# Nanobody variants against a DUF192 protein

The target is a DUF192 domain-containing protein from Methanohalophilus.

Target sequence: MLLKVNGKMIARDVEMADNLLKRTRGLMFRMNILQDYAMFFSINKPCRFSIHMLFVPFFLDVFFLDSNYRITQIESLRPWLGFTRAKYATRYMVEMPAGSVEKFGLEVGQKMSLENTHS

Starting nanobody, numbered sequentially along the chain: EVQLLESGGGEVQPGGSLRLSCAASGFTFSEYPMSWYRQAPGKQREWVSTILTDGGTYYAESVKGRFTISRDNAKNTLYLQMSSLRAEDTAVYYCAKYDGLFFVYLIPDDSWGQGTLVTVKP

Co-folded model of the target and the binder:
Amino acid sequence: MLLKVNGKMIARDVEMADNLLKRTRGLMFRMNILQDYAMFFSINKPCRFSIHMLFVPFFLDVFFLDSNYRITQIESLRPWLGFTRAKYATRYMVEMPAGSVEKFGLEVGQKMSLENTHS
Amino acid sequence: EVQLLESGGGEVQPGGSLRLSCAASGFTFSEYPMSWYRQAPGKQREWVSTILTDGGTYYAESVKGRFTISRDNAKNTLYLQMSSLRAEDTAVYYCAKYDGLFFVYLIPDDSWGQGTLVTVKP
């Protein structure tokens, strides 16, 4: 899976997840994430929520998306202490390495897309 | 439907103790990490303590050694025992159910309690 904005690839290593409640074991085993990585989280029923970086030992860039994959909010969150709340009902959340916002010039209003690797 | 109801707040002198409770319903309580957060007037909501499903407990630095989080899975109840209270502990205290874990703990807006006020008198 490739993640793109405006036709430009921003991640090649895309991990897909949803908010099914049985996945309460953390990804806290990871001490870092690679530069071309993204976690693409799908929220089955769009809602507002808070997120907390408890037990996350590295910075993250986090993107809240609406049902049309449009970026509605961007947050750069500190290890352990980062805490924020979605301003709008959110359908998808994307987590990327620190610095991704600056590296790819990502802005609120841009549209993300997912592509199969061999499509 | 997730329902969380905090109780046990009130006024207390500095150095005093209070025990907060959070009654939970609408979900399988034992399967979820639970937390306390607090919000002082004019400040952002801040994390206080978390208890995991395996019983592991974690605390904000400002409350370590003074507060104890616990849970009773048979009664679907989360507790916060507060001791050596200080004026800076004055806040509305909220319990929260964590909904998922994808690098971060996610708390939907409907997974918070209503809050219980703790006032530590000067």

All structures and effects are computed rather than measured, and rest on how a structure prediction model rates the interface.

## CDR3 and the target's strands

The first mutant, Val104→Ser in the binder's CDR3, has weaker predicted binding than the start. Valine rests against Ile51 in a target strand, a nonpolar contact that a small hydroxyl side chain would probably make poorly. The mutant cannot be modelled reliably, so its own contacts are unknown. The starting design remains the current lead.

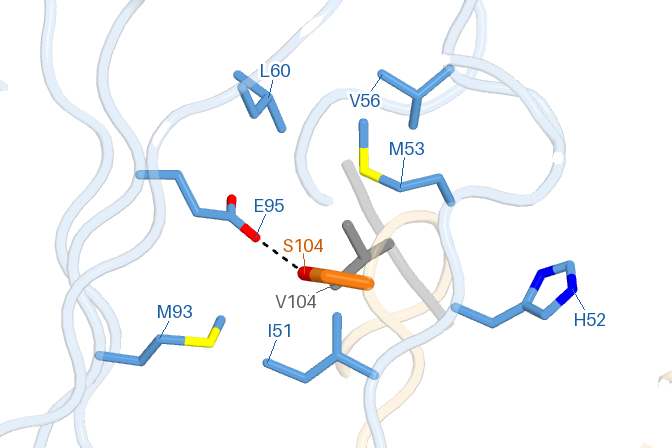
Val104→Ser, with the old side chain in gray, the new one in orange and target residues, including Ile51, Met93 and Glu95, in blue. The close-ups each come from a single predicted structure, whose polar contacts are dashed; the discussion ignores those that don't recur across predictions.

Pairing Phe102→Gly with Tyr105→Leu strengthens predicted binding. Glycine gives up the ring's contacts with target Ala17 and Phe41, while leucine keeps tyrosine's partners, target His52, Leu54 and Phe55. The binder backbone at 103 and 104 gains hydrogen bonds to target Glu95. Removing the ring may let the loop settle, although the two effects are not separated here. Both substitutions are carried forward.

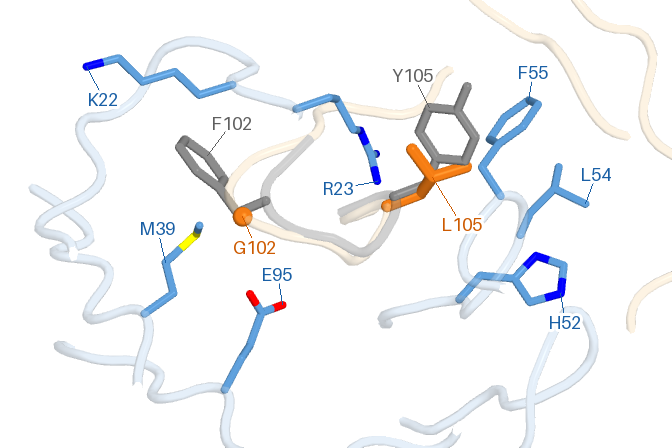
Phe102→Gly and Tyr105→Leu, with target Met39, His52, Leu54, Phe55 and Glu95.

With Thr50→Glu in CDR2 and Leu106→Phe in CDR3, predicted binding is weaker. Residue 50 still meets target Leu54, but now brings a charge to that nonpolar neighbor. Residue 106 keeps target Phe49 and trades Ile51 for Ile43, and binder Val104 loses its hydrogen bond to target Glu95. Either substitution could be responsible, and neither is kept.

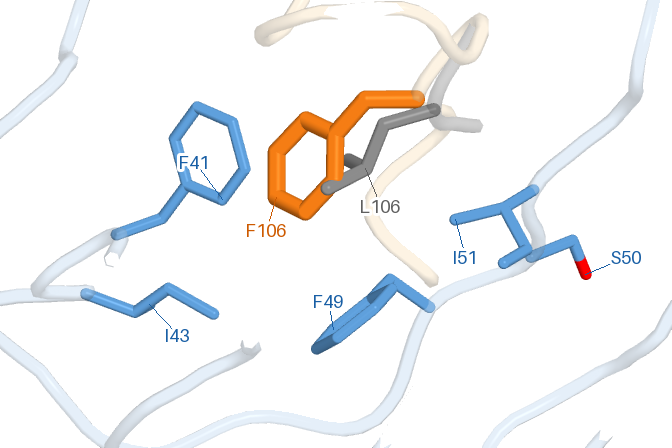
Leu106→Phe beside target Ile43, Phe49 and Ile51.

## Around target Phe41 and Lys22

Leu101→Ala in CDR3 gives stronger predicted binding and joins the current lead. A single methyl group is enough to maintain contact with target Phe41. No new contact explains the improvement, but the smaller residue may fit this site more easily.

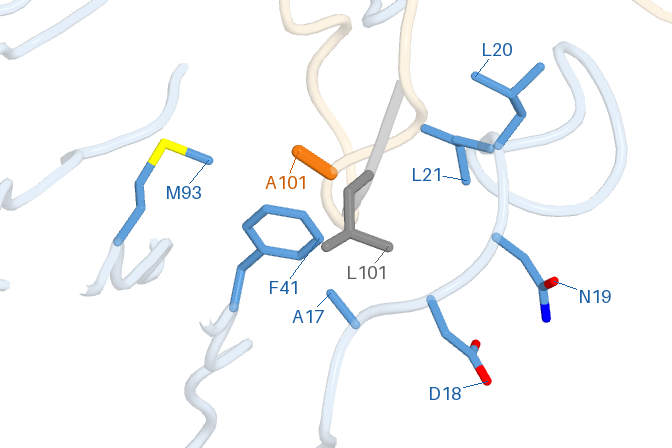
Leu101→Ala near target Leu20, Phe41 and Met93.

The CDR3 triple mutant Tyr98→Gly, Asp99→Glu and Gly100→Ile is predicted to bind more strongly. The original residues only graze the target, and positions 98 and 99 remain peripheral, whereas Ile100 reaches target Met28. Binder Tyr32 also engages target Lys22, and binder Tyr58 meets target Phe29. The added nonpolar surface at 100 is a plausible cause, but no substitution is tested alone. All three are retained.

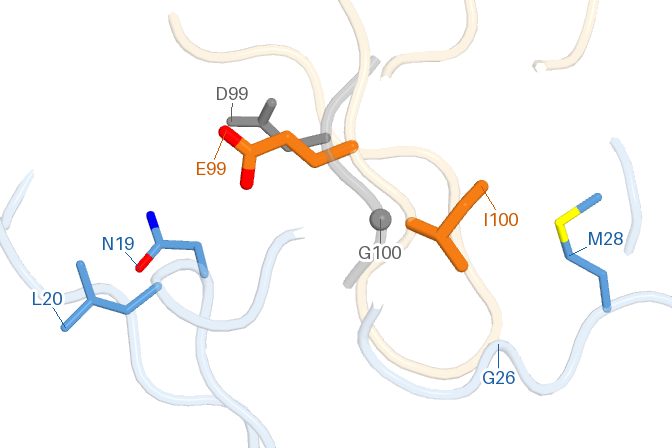
Gly100→Ile and Asp99→Glu, with target Asn19, Leu20, Gly26 and Met28.

Ala101→Asn makes predicted binding much weaker. Asparagine still touches target Phe41, but binder Val104 loses target Met93 and binder Tyr58 loses target Phe29. A larger, polar group beside the aromatic ring probably disturbs how the loop sits, and alanine stays.

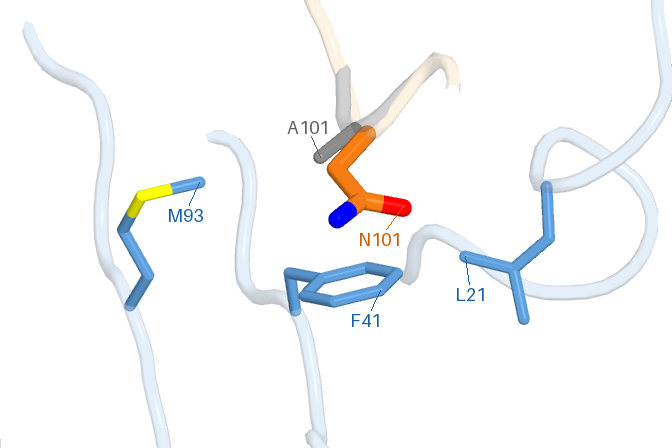
Ala101→Asn among target Leu21, Phe41 and Met93.

In CDR1, Tyr32→Thr sharply weakens predicted binding. Tyrosine both lies against target Lys22 and hydrogen-bonds to it, while threonine has no lasting contact with the target. It also carries a hydroxyl, but apparently lacks the reach and broad face of the ring. The current lead keeps Tyr32.

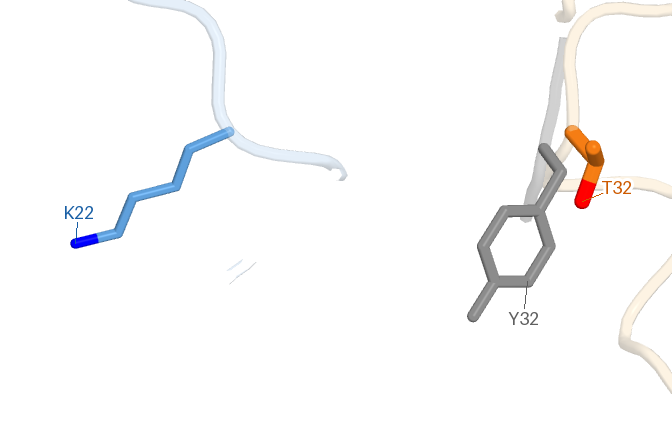
Tyr32→Thr next to target Lys22.

## CDR3 between target Phe41, Glu95 and His52

Predicted binding is far weaker for Gly102→Asn. In the current lead, glycine forms a backbone hydrogen bond with target Leu27. Asparagine instead hydrogen-bonds to target Tyr37 and Glu95 and touches Met39 and Phe41. More contacts need not mean a better interface: a side chain here may prevent the close backbone approach that glycine allows. Glycine is retained.

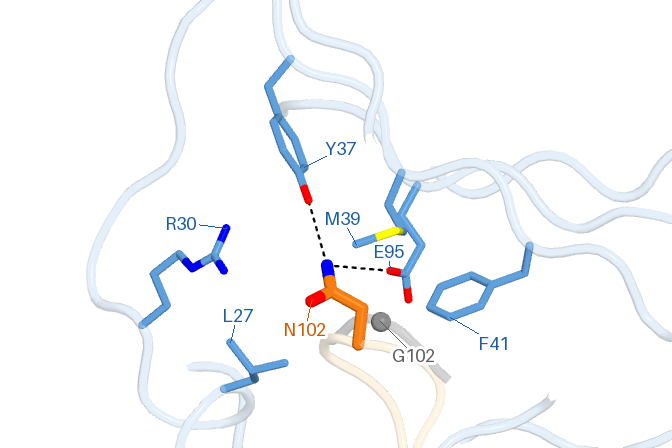
Gly102→Asn, with target Leu27, Tyr37, Met39, Phe41 and Glu95.

The Val104→Thr mutant has weaker predicted binding and is set aside. Valine packs against target Ile51, Met93 and Glu95. Threonine, similar in shape, keeps Ile51 and hydrogen-bonds to Glu95 but loses Met93. Its polar bonding may not repay the cost of taking a hydroxyl out of water and placing it among nonpolar groups.

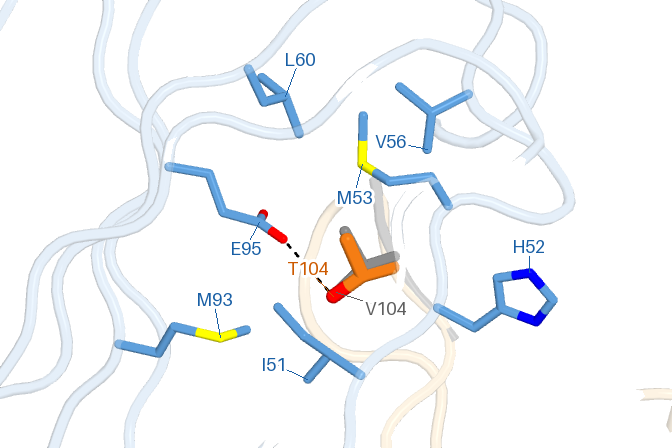
Val104→Thr among target Ile51, Met93 and Glu95.

Leu105→Tyr, a return to the starting residue, strengthens predicted binding and is carried forward. Both residues pair their backbone with target His52, but tyrosine adds packing against His52 and Leu54, suggesting that a broad ring suits this surface. The result also hints that Phe102→Gly drove the earlier double mutant's gain, although the loop has since changed.

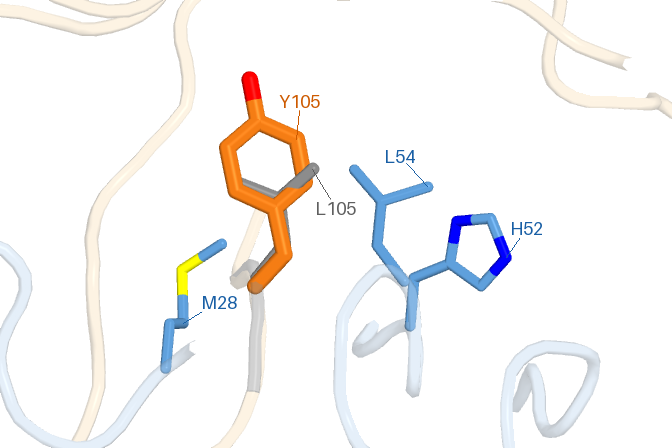
Leu105→Tyr beside target Met28, His52 and Leu54.

Ala101→Leu, also a return to the starting residue, leaves predicted binding much weaker. Leucine reaches target Met93 as well as Phe41, but its neighbors suffer: binder Ile100 loses target Arg25, Gly102 its backbone bond to target Leu27, and Phe103 its contact with target Tyr37. Extra bulk seems to displace the loop, so Ala101 remains.

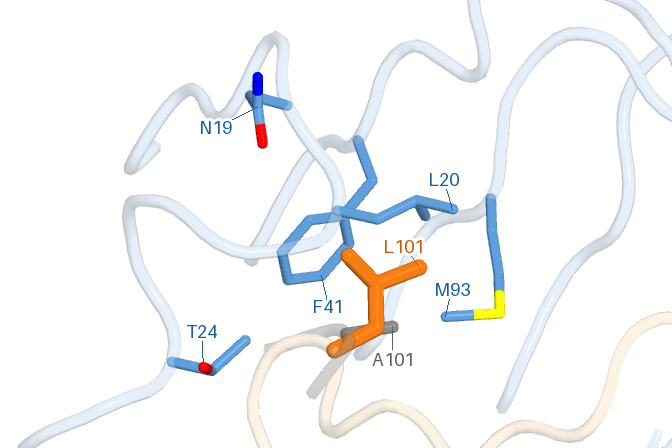
Ala101→Leu near target Thr24, Phe41 and Met93.

## The aromatic side chains of CDR3

Phe103→Val weakens predicted binding. Phenylalanine occupies a pocket lined by target Leu27, Arg30, Ile33, Tyr37, Phe58, Leu60 and Glu95. Valine preserves the backbone hydrogen bond to Glu95 but packs only against target Val56 and Leu60. It is nonpolar, yet probably too small to fill the space, and the current lead is unchanged.

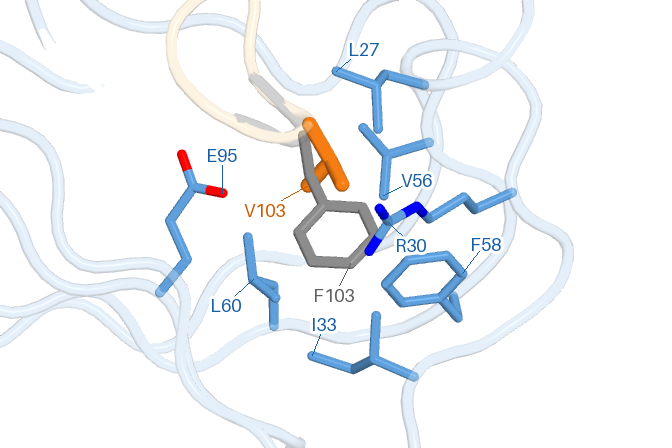
Phe103→Val, with target Leu27, Arg30, Ile33, Val56, Phe58 and Leu60.

For Tyr105→Asn, predicted binding is much weaker. The backbone bond to target His52 survives, but the packing against His52 and Leu54 disappears, as does the bond between binder Gly102 and target Leu27. Backbone pairing alone appears insufficient at this position, and tyrosine is kept.

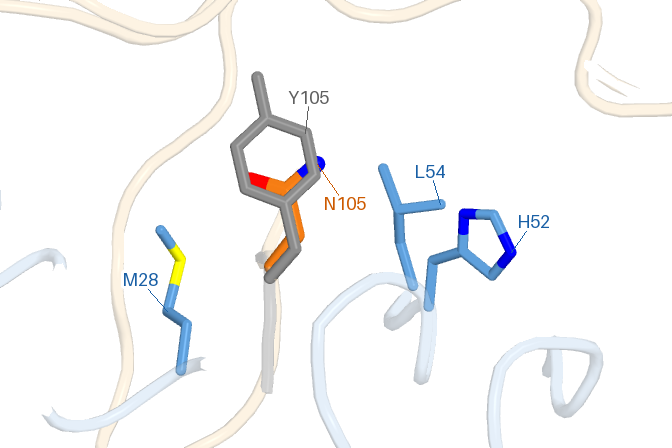
Tyr105→Asn beside target Met28, His52 and Leu54.

Together, Phe103→Gln and Ile107→Val yield weaker predicted binding. Glutamine holds on to target Phe58, Leu60 and Glu95 but loses Leu27, Arg30, Ile33 and Tyr37. Residue 107 keeps its backbone bond with target Ser50. The incompletely filled pocket is the likelier cause, though an effect of valine cannot be excluded. Neither substitution is adopted.

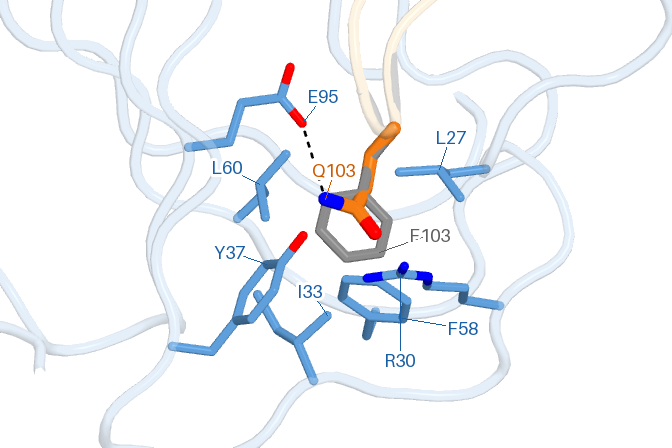
Phe103→Gln among target Leu27, Tyr37, Phe58, Leu60 and Glu95.

A mutant combining Ala101→Val, Phe103→Asp and Leu106→Met is predicted to bind more weakly and is not kept. Val101 adds contact with target Met93, while Met106 retains target Phe49 and Ile51. Asp103 forms a salt bridge with target Arg30, but gives up most of the ring's packing and brings a negative charge close to target Glu95. Repulsion, lost packing and crowding at 101 could all contribute.

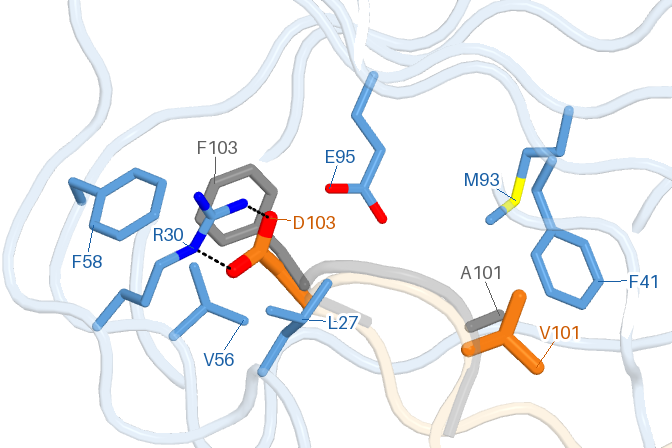
Phe103→Asp and Ala101→Val, with target Arg30, Phe41, Met93 and Glu95.

## The whole interface

The best design of the series carries Tyr98→Gly, Asp99→Glu, Gly100→Ile, Leu101→Ala and Phe102→Gly, with the original tyrosine at 105. Its predicted binding is far stronger than that of the start, and its interface is modelled with confidence.

Final sequence: EVQLLESGGGEVQPGGSLRLSCAASGFTFSEYPMSWYRQAPGKQREWVSTILTDGGTYYAESVKGRFTISRDNAKNTLYLQMSSLRAEDTAVYYCAKGEIAGFVYLIPDDSWGQGTLVTVKP

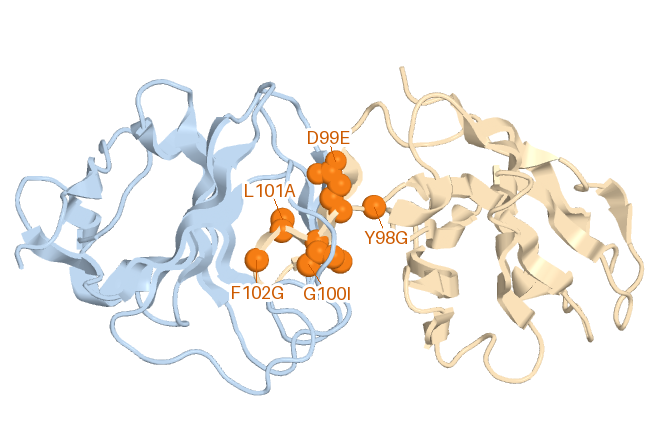
The final complex, with the target in pale blue, the binder in pale orange and side chains that differ from the start as orange spheres.

The predictions favor a binder whose CDR3 carries the interface, with small residues leading into large ones. Alanine at 101 and glycine at 102 appear to let the backbone approach target Leu27. Position 103 prefers an aromatic ring to fill its pocket, 104 a nonpolar valine against target Ile51 and Met93, and 105 a tyrosine over target His52 and Leu54. In CDR1, tyrosine is favored at 32, against target Lys22.

Other modelled contacts support this core, though their individual contributions are untested. Binder Ile100 meets target Arg25 and Met28, and binder Leu106 meets target Phe49 and Ile51. The backbones of binder residues 105, 107 and 109 pair with target His52, Ser50 and Arg48, while binder Glu31, Asp54 and Asp109 form salt bridges with target Lys22, Arg25 and Arg85, respectively.

The predictions disfavor added bulk at 101 or 102, polar replacements at 104, and smaller, nonaromatic residues at 32, 103 or 105, even when a substitution offers a new hydrogen bond or salt bridge.